Changes to a minibinder against a bacterial DUF86 domain-containing protein

Target sequence: MVPLGIDREKIALQLERLEEYLKELEDIKERFKKGEEDKALLPAVERLLQITTEECLNIGSHLIAGLGLKRADTYKEVFVRLKDAGIISGKLGTVMEEFASFRNRLVHLYYEVSRKEIISKLEETGFLREFAQQILAYLEKNQT

Starting binder sequence: GSEELIRRVEELAGRVDPVYAKGIVELLRKLAEKLSEEDFSRRVEKYIRKLEKIDPDDFKAFEKVADEIKFAGDQALRAIAEAQ

In silico complex, binder last:
């Protein structure tokens, strides 16, 4: 199969949306640091964690298809493929797999995700920003 | 039909984790509403065969197949929504 290539304009829009979500998450993190933990914010944090992770998955899926990488059959495998291709670091790949697993629990499991677990993941969203940074670095290095 | 296939998935997944099974069933019902009977059957029969091979005590094997079902189903629903 011949790779379709990367749509750099689409990836740029996806990264812009990711940045917007990250800014919202970071604002909530600052409010929590100031002791403004409000139960009303937890649904927003859950939603932002879900859609931010999904945007990372969409970007990864785009790169897999555009570069002709081995197909991913699960959300975790999206990040495995990026790691194996050297697009993201091994450590970041492992963390992103954990975010994929967490997203699956939010969407497809009926277990309640605890407040403690949501806050713990919120503290780890710096890795989602690092993902955006490594994708940008890859795209810039491979412009030719 | 589609309901028989969904019930079979619920039975197979439920013996491992009833909560996981309920989530998968909800996804399959959405797919059944959007896909032709033939497309739905082709997708789901493949996953039934994988689920039948899983030792009910092997949660990791089950989790991988369940994640494949979720990923494939989510991608299908997204593609349908984008075509509209």
């Amino acid at each position: 199969m011949v790779p379709l290539g990367i749509d750099r304009e689409k990836i740029a829009l996806q990264l812009e949306r990711l940045e917007e979500y990250l800014k919202e998450l970071e604002d909530i993190k600052e409010r929590f640091k100031k002791g403004e933990e409000d139960k009303a914010l937890l649904p927003a944090v859950e939603r932002l964690l879900q859609i931010t992770t999904e945007e990372c998955l969409n970007i990864g899926s785009h790169l897999i298809a555009g570069l002709g990488l081995k197909r991913a059959d699960t959300y975790k495998e999206v990040f495995v493929r990026l790691k194996d291709a050297g697009i993201i670091s091994g450590k970041l790949g492992t963390v992103m797999e954990e975010f994929a697993s967490f997203r699956n629990r939010l969407v497809h499991l009926y277990y309640e995700v605890s407040r403690k677990e949501i806050i713990s993941k919120l503290e780890e969203t710096g890795f989602l920003r690092e993902f955006a940074q490594q994708i940008l670095a890859y795209l810039e290095k491979n412009q030719t | 039909g589609s309901e028989e296939l969904i019930r079979r998935v619920e039975e197979l997944a439920g013996r491992v984790d009833p909560v996981y099974a309920k989530g998968i069933v909800e996804l399959l019902r959405k797919l059944a509403e959007k896909l032709s009977e033939e497309d739905f059957s082709r997708r789901v029969e493949k996953y039934i065969r994988k689920l039948e091979k899983i030792d009910p005590d092997d949660f990791k094997a089950f989790e991988k197949v369940a994640d494949e079902i979720k990923f494939a189903g989510d991608q299908a629903l997204r593609a349908i929504a984008e075509a509209q």

Every structure and binding outcome described here is a computational prediction, not a measurement.

1. The first mutant changes binder alanine 61 to glutamate and lysine 64 to aspartate, both in helix 4. Ala61 has no steady target contact, while Lys64 forms a salt bridge with target Glu77. Incorporating the pair is predicted to reduce affinity, so the starting design remains the running best. The mutant has no reliable docked position. Added negative charge near Glu77 may be responsible, but this mutant cannot separate the two changes.

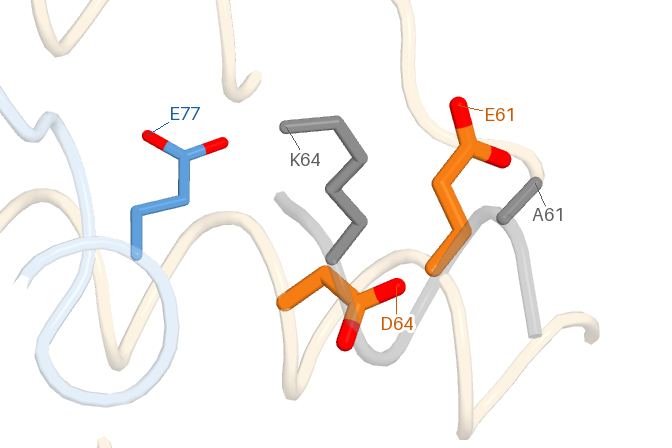
Lysine 64 to aspartate and alanine 61 to glutamate near target Glu77, with old side chains gray, new ones orange and target residues blue. Each close-up shows one of several predicted models, with close polar atoms joined by dashes; a bond that most other predictions lack is treated as absent in the text.

2. Also in helix 4, glutamate 63 changes to methionine and glutamate 68 to isoleucine. Glu63 makes no lasting target contact, and Glu68 rests against the target's loop residues Asp73 and Thr74. Of the two designs, the running best is predicted to be the better binder by far. The mutant cannot be placed with confidence. A branched hydrocarbon may suit this polar loop poorly, though either change could be at fault.

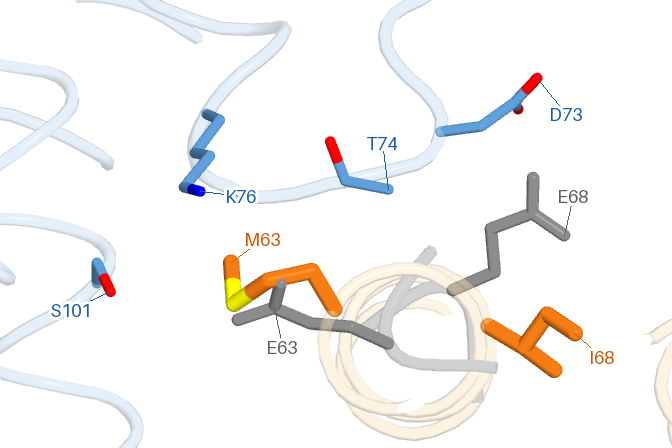
Glutamate 63 to methionine and glutamate 68 to isoleucine, laid onto the earlier pose beside target Asp73, Thr74 and Lys76.

3. Glutamate 63 changes to arginine and aspartate 74 to asparagine. Binder Asp74, in helix 4, lies against target Tyr75, hydrogen-bonds to Tyr75 and His108, and forms a salt bridge with Arg103. These changes likely make a much looser binder than the running best. No dependable complex emerges. Asparagine keeps aspartate's size but lacks the charge to pair with Arg103, a plausible cause, although Arg63 may contribute.

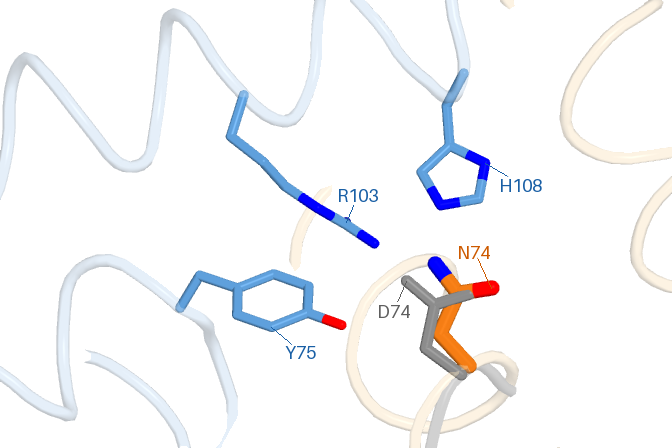
Aspartate 74 to asparagine, laid onto the earlier pose among target Tyr75, Arg103 and His108.

4. Lysine 64, the salt-bridge partner of target Glu77, changes to aspartate on its own. The change is predicted to be detrimental to binding relative to the running best. Docking is again uncertain, so Glu61 is not needed to explain the first mutant's result. In this starting background, the loss probably comes from trading an attraction to Glu77 for a like charge.

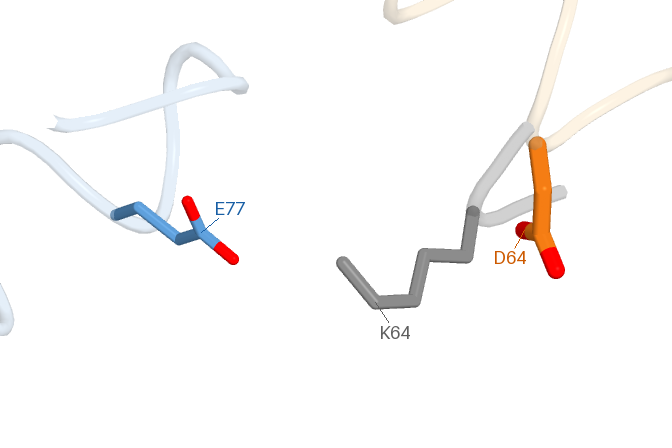
Lysine 64 to aspartate beside target Glu77.

5. Lysine 70, in helix 4 and lying against target His108, changes to glutamine. Following this change, the target is expected to be bound better, and the mutant becomes the running best. Gln70 keeps the His108 contact; in the design carried forward it also hydrogen-bonds to that residue and touches Asn104. A neutral side chain may be more comfortable than a positive one on a target helix that also carries Arg103.

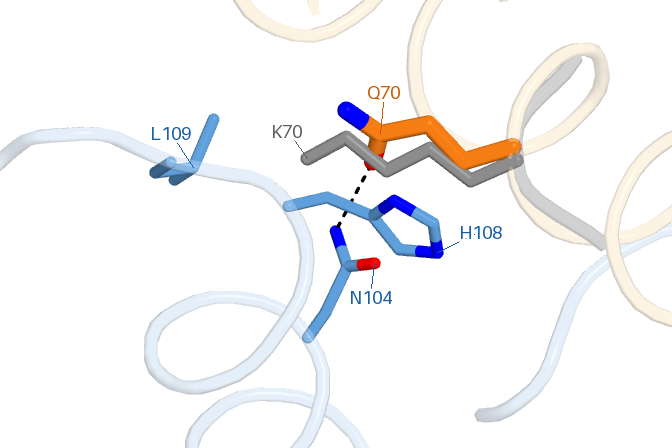
Lysine 70 to glutamine with target Asn104, His108 and Leu109.

6. In helix 2, tyrosine 20 changes to phenylalanine and lysine 22 to asparagine. Tyr20 sits against target Leu109 and Tyr111, while Lys22 has no steady contact. Incorporating both is predicted to reduce affinity, and the running best stands. Phe20 touches target Tyr110 instead, and Asn22 makes no stable contact. Binder Asp67 gains a hydrogen bond to the backbone of target Tyr75, while Glu68 leaves Asp73. The ring's altered seating may cost binding, or asparagine may weaken the helix.

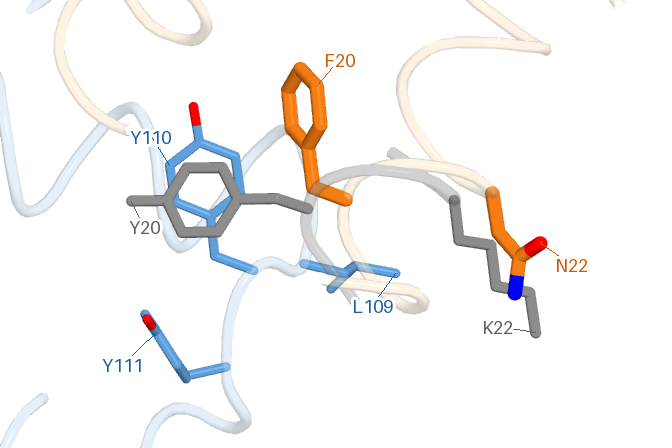
Tyrosine 20 to phenylalanine and lysine 22 to asparagine near target Leu109, Tyr110 and Tyr111.

7. Phenylalanine 59 changes to glycine and lysine 64 to aspartate, both in helix 4. Phe59 has no regular target contact, and Lys64 pairs with target Glu77. Between the running best and this mutant, the predicted better binder is the mutant, which is carried forward. Gly59 makes no contact, but Asp64 finds a salt bridge with target Lys76. Binder Glu68 leaves Asp73, while Asp67 settles against target Tyr75 and hydrogen-bonds to the backbone of Tyr75 and Lys76. Since Asp64 fares worse in the starting design, Gly59, the earlier Gln70 or both may enable this arrangement.

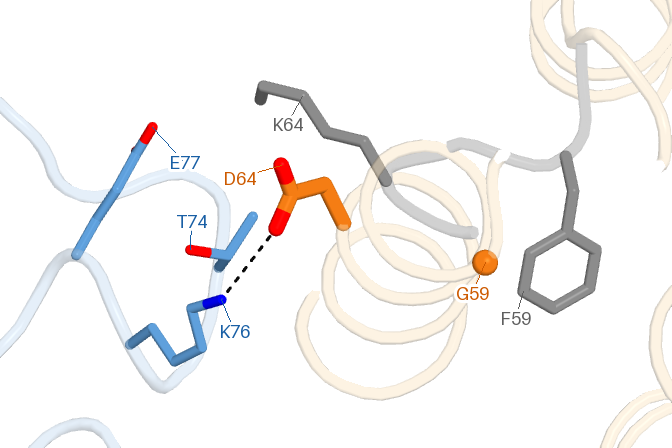
Lysine 64 to aspartate and phenylalanine 59 to glycine, with target Thr74, Lys76 and Glu77.

8. Glutamate 26 changes to glutamine and phenylalanine 71 to isoleucine. Glu26, in helix 2, touches target Tyr110. Phe71, in helix 4, covers the target's Ala72, Asp73 and Thr74 loop and the helical residues Tyr75 and Val78. The pair likely makes a far looser binder than the running best. The prediction settles on no trustworthy pose. Isoleucine is hydrophobic but may not span the surface that a flat ring covers; the effect of Gln26 is unresolved.

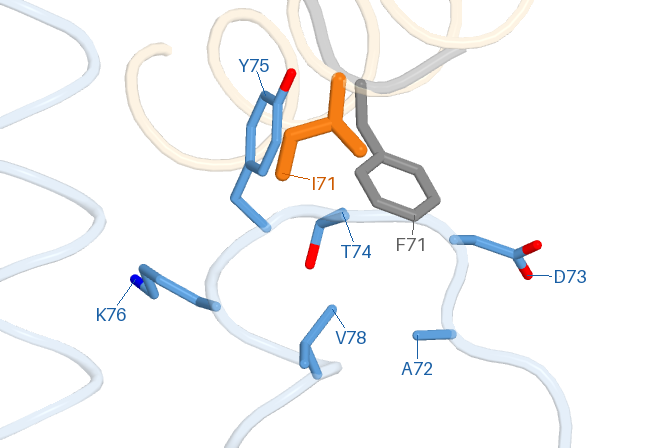
Phenylalanine 71 to isoleucine, laid onto the earlier pose against target Ala72 through Lys76 and Val78.

9. In helix 2, valine 19 changes to isoleucine and tyrosine 20 to phenylalanine. Both old residues touch target Tyr111, and Tyr20 also meets His108. The changes are predicted to be strongly detrimental relative to the running best. Despite their conservative chemistry, the binder has no well-defined placement. Both mutants containing Phe20 fare worse, which casts suspicion on losing the hydroxyl, but neither isolates it.

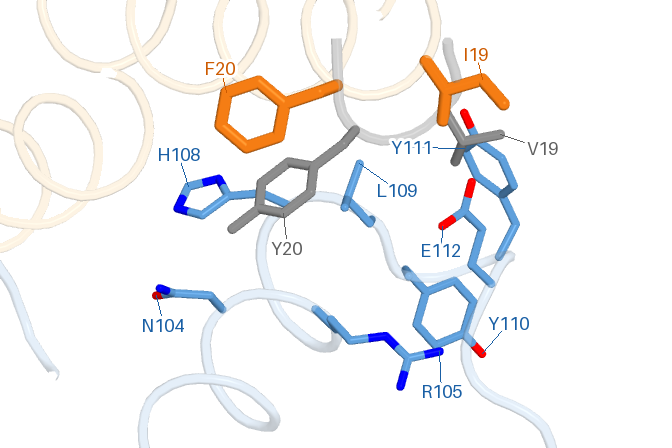
Valine 19 to isoleucine and tyrosine 20 to phenylalanine near target His108 through Glu112.

10. Valine 16 changes to isoleucine and glutamine 70 to phenylalanine. Val16, in helix 1, has no steady contact, while Gln70 touches target Asn104 and hydrogen-bonds to His108. Following these changes, the target is predicted to be bound better, giving a new running best. The pose shifts, with Phe70 against His108 and Ile16 making no stable contact. Binder Val19 gains a backbone hydrogen bond to target Tyr111 and touches Glu112, and Tyr20 moves from His108 to Leu109. The Asp64 bridge to Lys76 and the Asp67 bond to Tyr75 are lost. Ring packing and a better-seated helix 2 may outweigh those losses, though the credit cannot be divided between the changes.

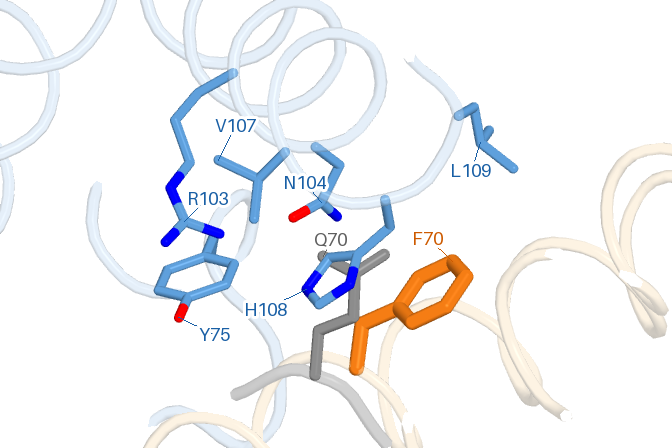
Glutamine 70 to phenylalanine among target Tyr75, Asn104, His108 and Leu109.

11. Phenylalanine 70 changes to tyrosine and phenylalanine 71 to histidine. Phe70 rests on target His108, and Phe71 on Ala72 through Tyr75. Incorporating the pair is predicted to reduce affinity sharply, leaving the running best in place. No convincing docked arrangement remains. Both replacements are aromatic but more polar, which may make them costlier to bury.

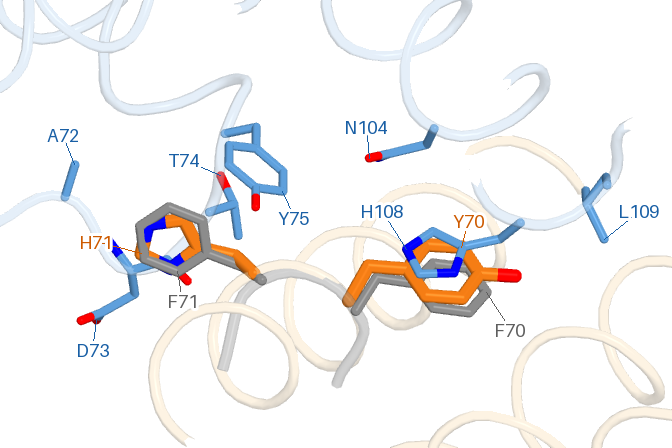
Phenylalanine 70 to tyrosine and phenylalanine 71 to histidine, with target Ala72 through Tyr75, Asn104 and His108.

12. Phenylalanine 70, the ring against target His108, changes to tyrosine alone. Of the two designs, the running best is expected to bind much better. Tyr70 still touches His108 and also meets Asn104, while binder Glu26 loses its hydrogen bond to target Tyr110. The hydroxyl may be hard to accommodate, but these contacts do not fully explain so large a drop. Because this mutant still docks, His71 probably contributes to the previous mutant's uncertain placement.

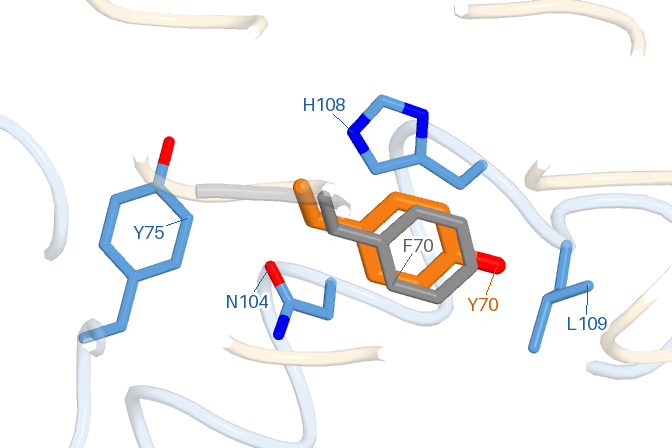
Phenylalanine 70 to tyrosine with target Tyr75, Asn104, His108 and Leu109.

13. In helix 4, aspartate 64 changes to tyrosine and alanine 66 to valine. Asp64 now only grazes target Thr74, and Ala66 has no steady contact. The changes likely make a tighter binder, and this mutant becomes the running best. Tyr64 lies against target Thr74 and Glu77 and hydrogen-bonds to Glu77. Binder Asp67 rests on Tyr75 and again bonds to the backbone of Tyr75 and Lys76. Tyrosine's reach and hydroxyl plausibly suit this site, although Val66, which makes no lasting contact, could help indirectly.

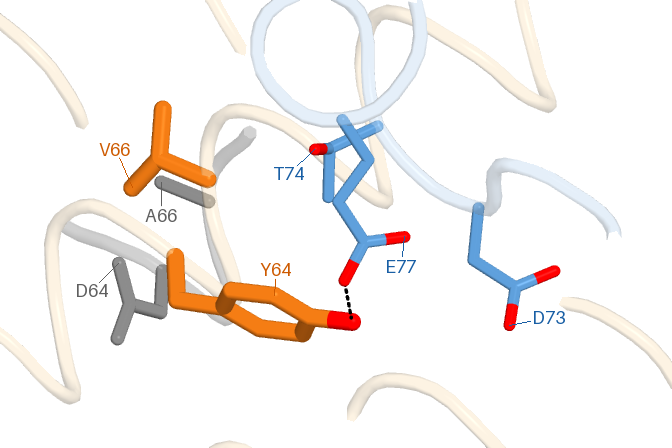
Aspartate 64 to tyrosine and alanine 66 to valine near target Asp73, Thr74 and Glu77.

14. Phenylalanine 71 changes to aspartate and aspartate 74 to tyrosine. Phe71 covers target Ala72 through Tyr75 and Val78, while Asp74 engages Tyr75, Arg103 and His108. The pair is predicted to be highly detrimental relative to the running best. The mutant's position on the target is unresolved. Either change could account for this, since one puts charge on a packing surface near target Asp73 and the other puts a bulky neutral ring in a charged site.

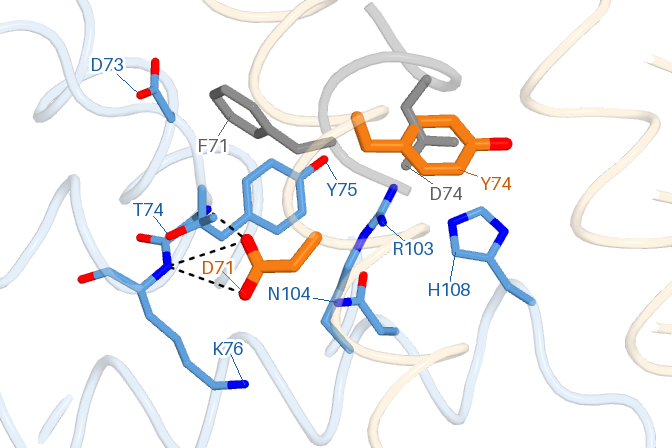
Phenylalanine 71 to aspartate and aspartate 74 to tyrosine, with target Asp73, Thr74, Tyr75, Arg103 and His108.

15. Aspartate 74, which bonds to target Tyr75, Arg103 and His108, changes to valine alone. Following this change, the target is expected to be bound far worse than by the running best. There is no credible pose. Valine's side chain can form neither the salt bridge nor the hydrogen bonds. Together with the asparagine and tyrosine mutants, this isolated change suggests that the site needs a carboxylate.

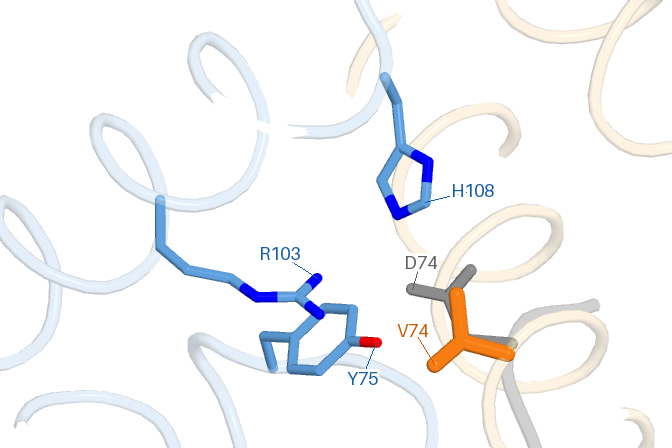
Aspartate 74 to valine among target Tyr75, Arg103 and His108.

16. Leucine 27, in helix 2, changes to phenylalanine, and phenylalanine 70 to methionine. Both old residues touch target His108, and Phe70 also meets Asn104. Incorporating these changes is predicted to reduce affinity, so the running best stays. Both new residues contact His108, but Met70 does not keep the Asn104 contact. Flexible methionine may fill the space less well, or Phe27 may crowd it.

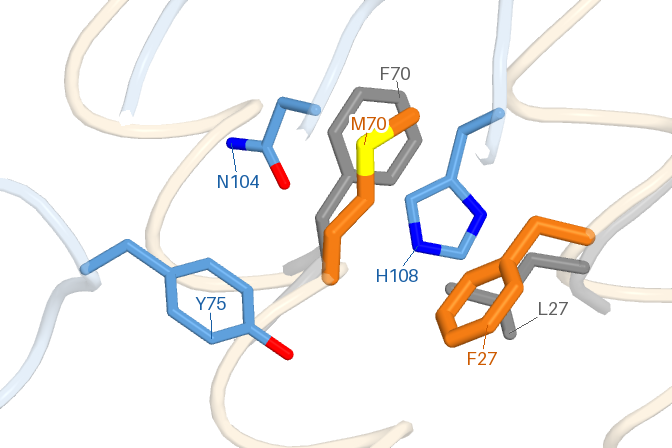
Leucine 27 to phenylalanine and phenylalanine 70 to methionine near target Tyr75, Asn104 and His108.

17. Aspartate 67 changes to glutamine and phenylalanine 71 to threonine. Asp67 touches target Thr74 and Tyr75 and hydrogen-bonds to Asn104 and the backbone of Tyr75 and Lys76. Phe71 covers the adjoining loop, Tyr75 and Val78. Of the two designs, the running best is the predicted better binder by a wide margin. The mutant cannot be docked reliably. Longer, neutral glutamine may miss the backbone amides, and threonine offers little packing surface, but their effects are not separated.

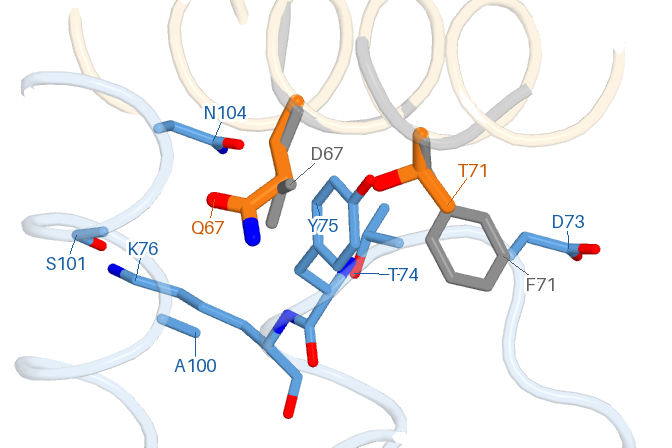
Aspartate 67 to glutamine and phenylalanine 71 to threonine, laid onto the earlier pose near target Asp73 through Lys76 and Asn104.

18. Glycine 23, in helix 2, changes to alanine. Its backbone hydrogen-bonds to target Tyr111. The change likely makes a looser binder than the running best, which is retained. Ala23 touches target His108 and Leu109, but binder Val19 loses its backbone bond to Tyr111 and Lys22 loses contact with that ring. The added methyl probably prevents the close approach that glycine allows.

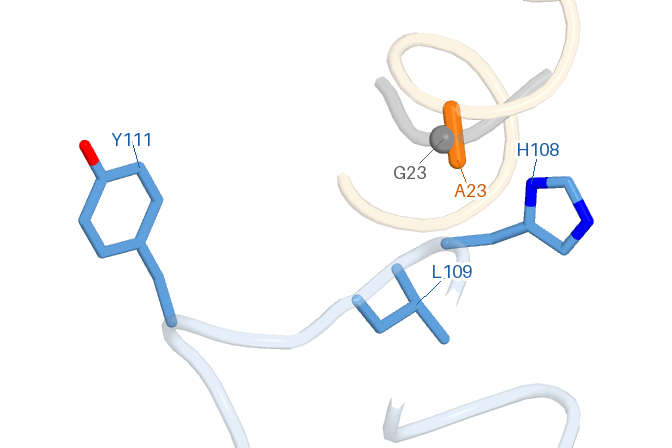
Glycine 23 to alanine with target His108, Leu109 and Tyr111.

The best design overall is mutant 13, which differs from the start at Ile16, Gly59, Tyr64, Val66 and Phe70. It is predicted to bind far better than the starting design, with a confidently modelled interface.

Final binder sequence: GSEELIRRVEELAGRIDPVYAKGIVELLRKLAEKLSEEDFSRRVEKYIRKLEKIDPDDGKAFEYVVDEIFFAGDQALRAIAEAQ

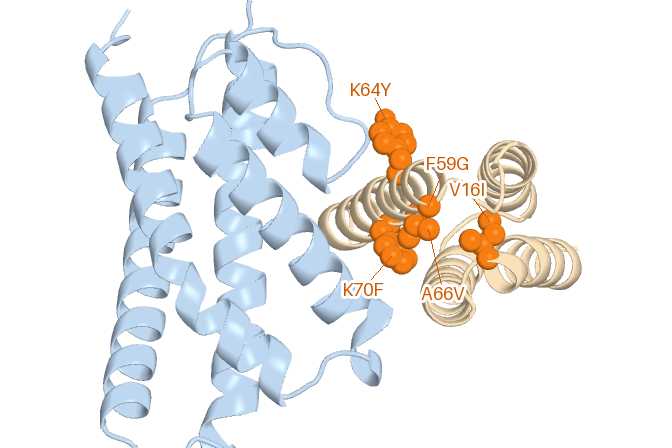
The whole final complex, with the target pale blue, the binder pale orange and side chains that differ from the start shown as orange spheres.

The predictions favor a binder whose helix 4 combines two aspartates with aromatic packing. Asp74 has the clearest support, offering a carboxylate to target Tyr75, Arg103 and His108. Asp67 accepts hydrogen bonds from the backbone of target Tyr75 and Lys76 and also bonds to Asn104. Phe71 supplies a broad nonpolar ring over target Ala72 through Tyr75 and Val78; every replacement fares far worse, though always alongside another change. Position 70 favors a neutral side chain against target Asn104 and His108, with phenylalanine in the best design. Tyr64 offers a ring and a hydrogen-bond donor to target Thr74 and Glu77, whereas the effect of aspartate there depends on the background.

On helix 2, the predictions favor leaving room for target Tyr111. Gly23 lets it approach the backbone at positions 19 and 23, with Lys22 alongside. Binder Val19, Tyr20 and Leu27 provide packing against target Glu112, Leu109 and His108 respectively, and Glu26 hydrogen-bonds to Tyr110. The changes to avoid, according to the predictions, are removing the charge at 74, adding a hydroxyl to Phe70, placing even a methyl at 23 and, less certainly, making 71 smaller or more polar or removing the hydroxyl of Tyr20.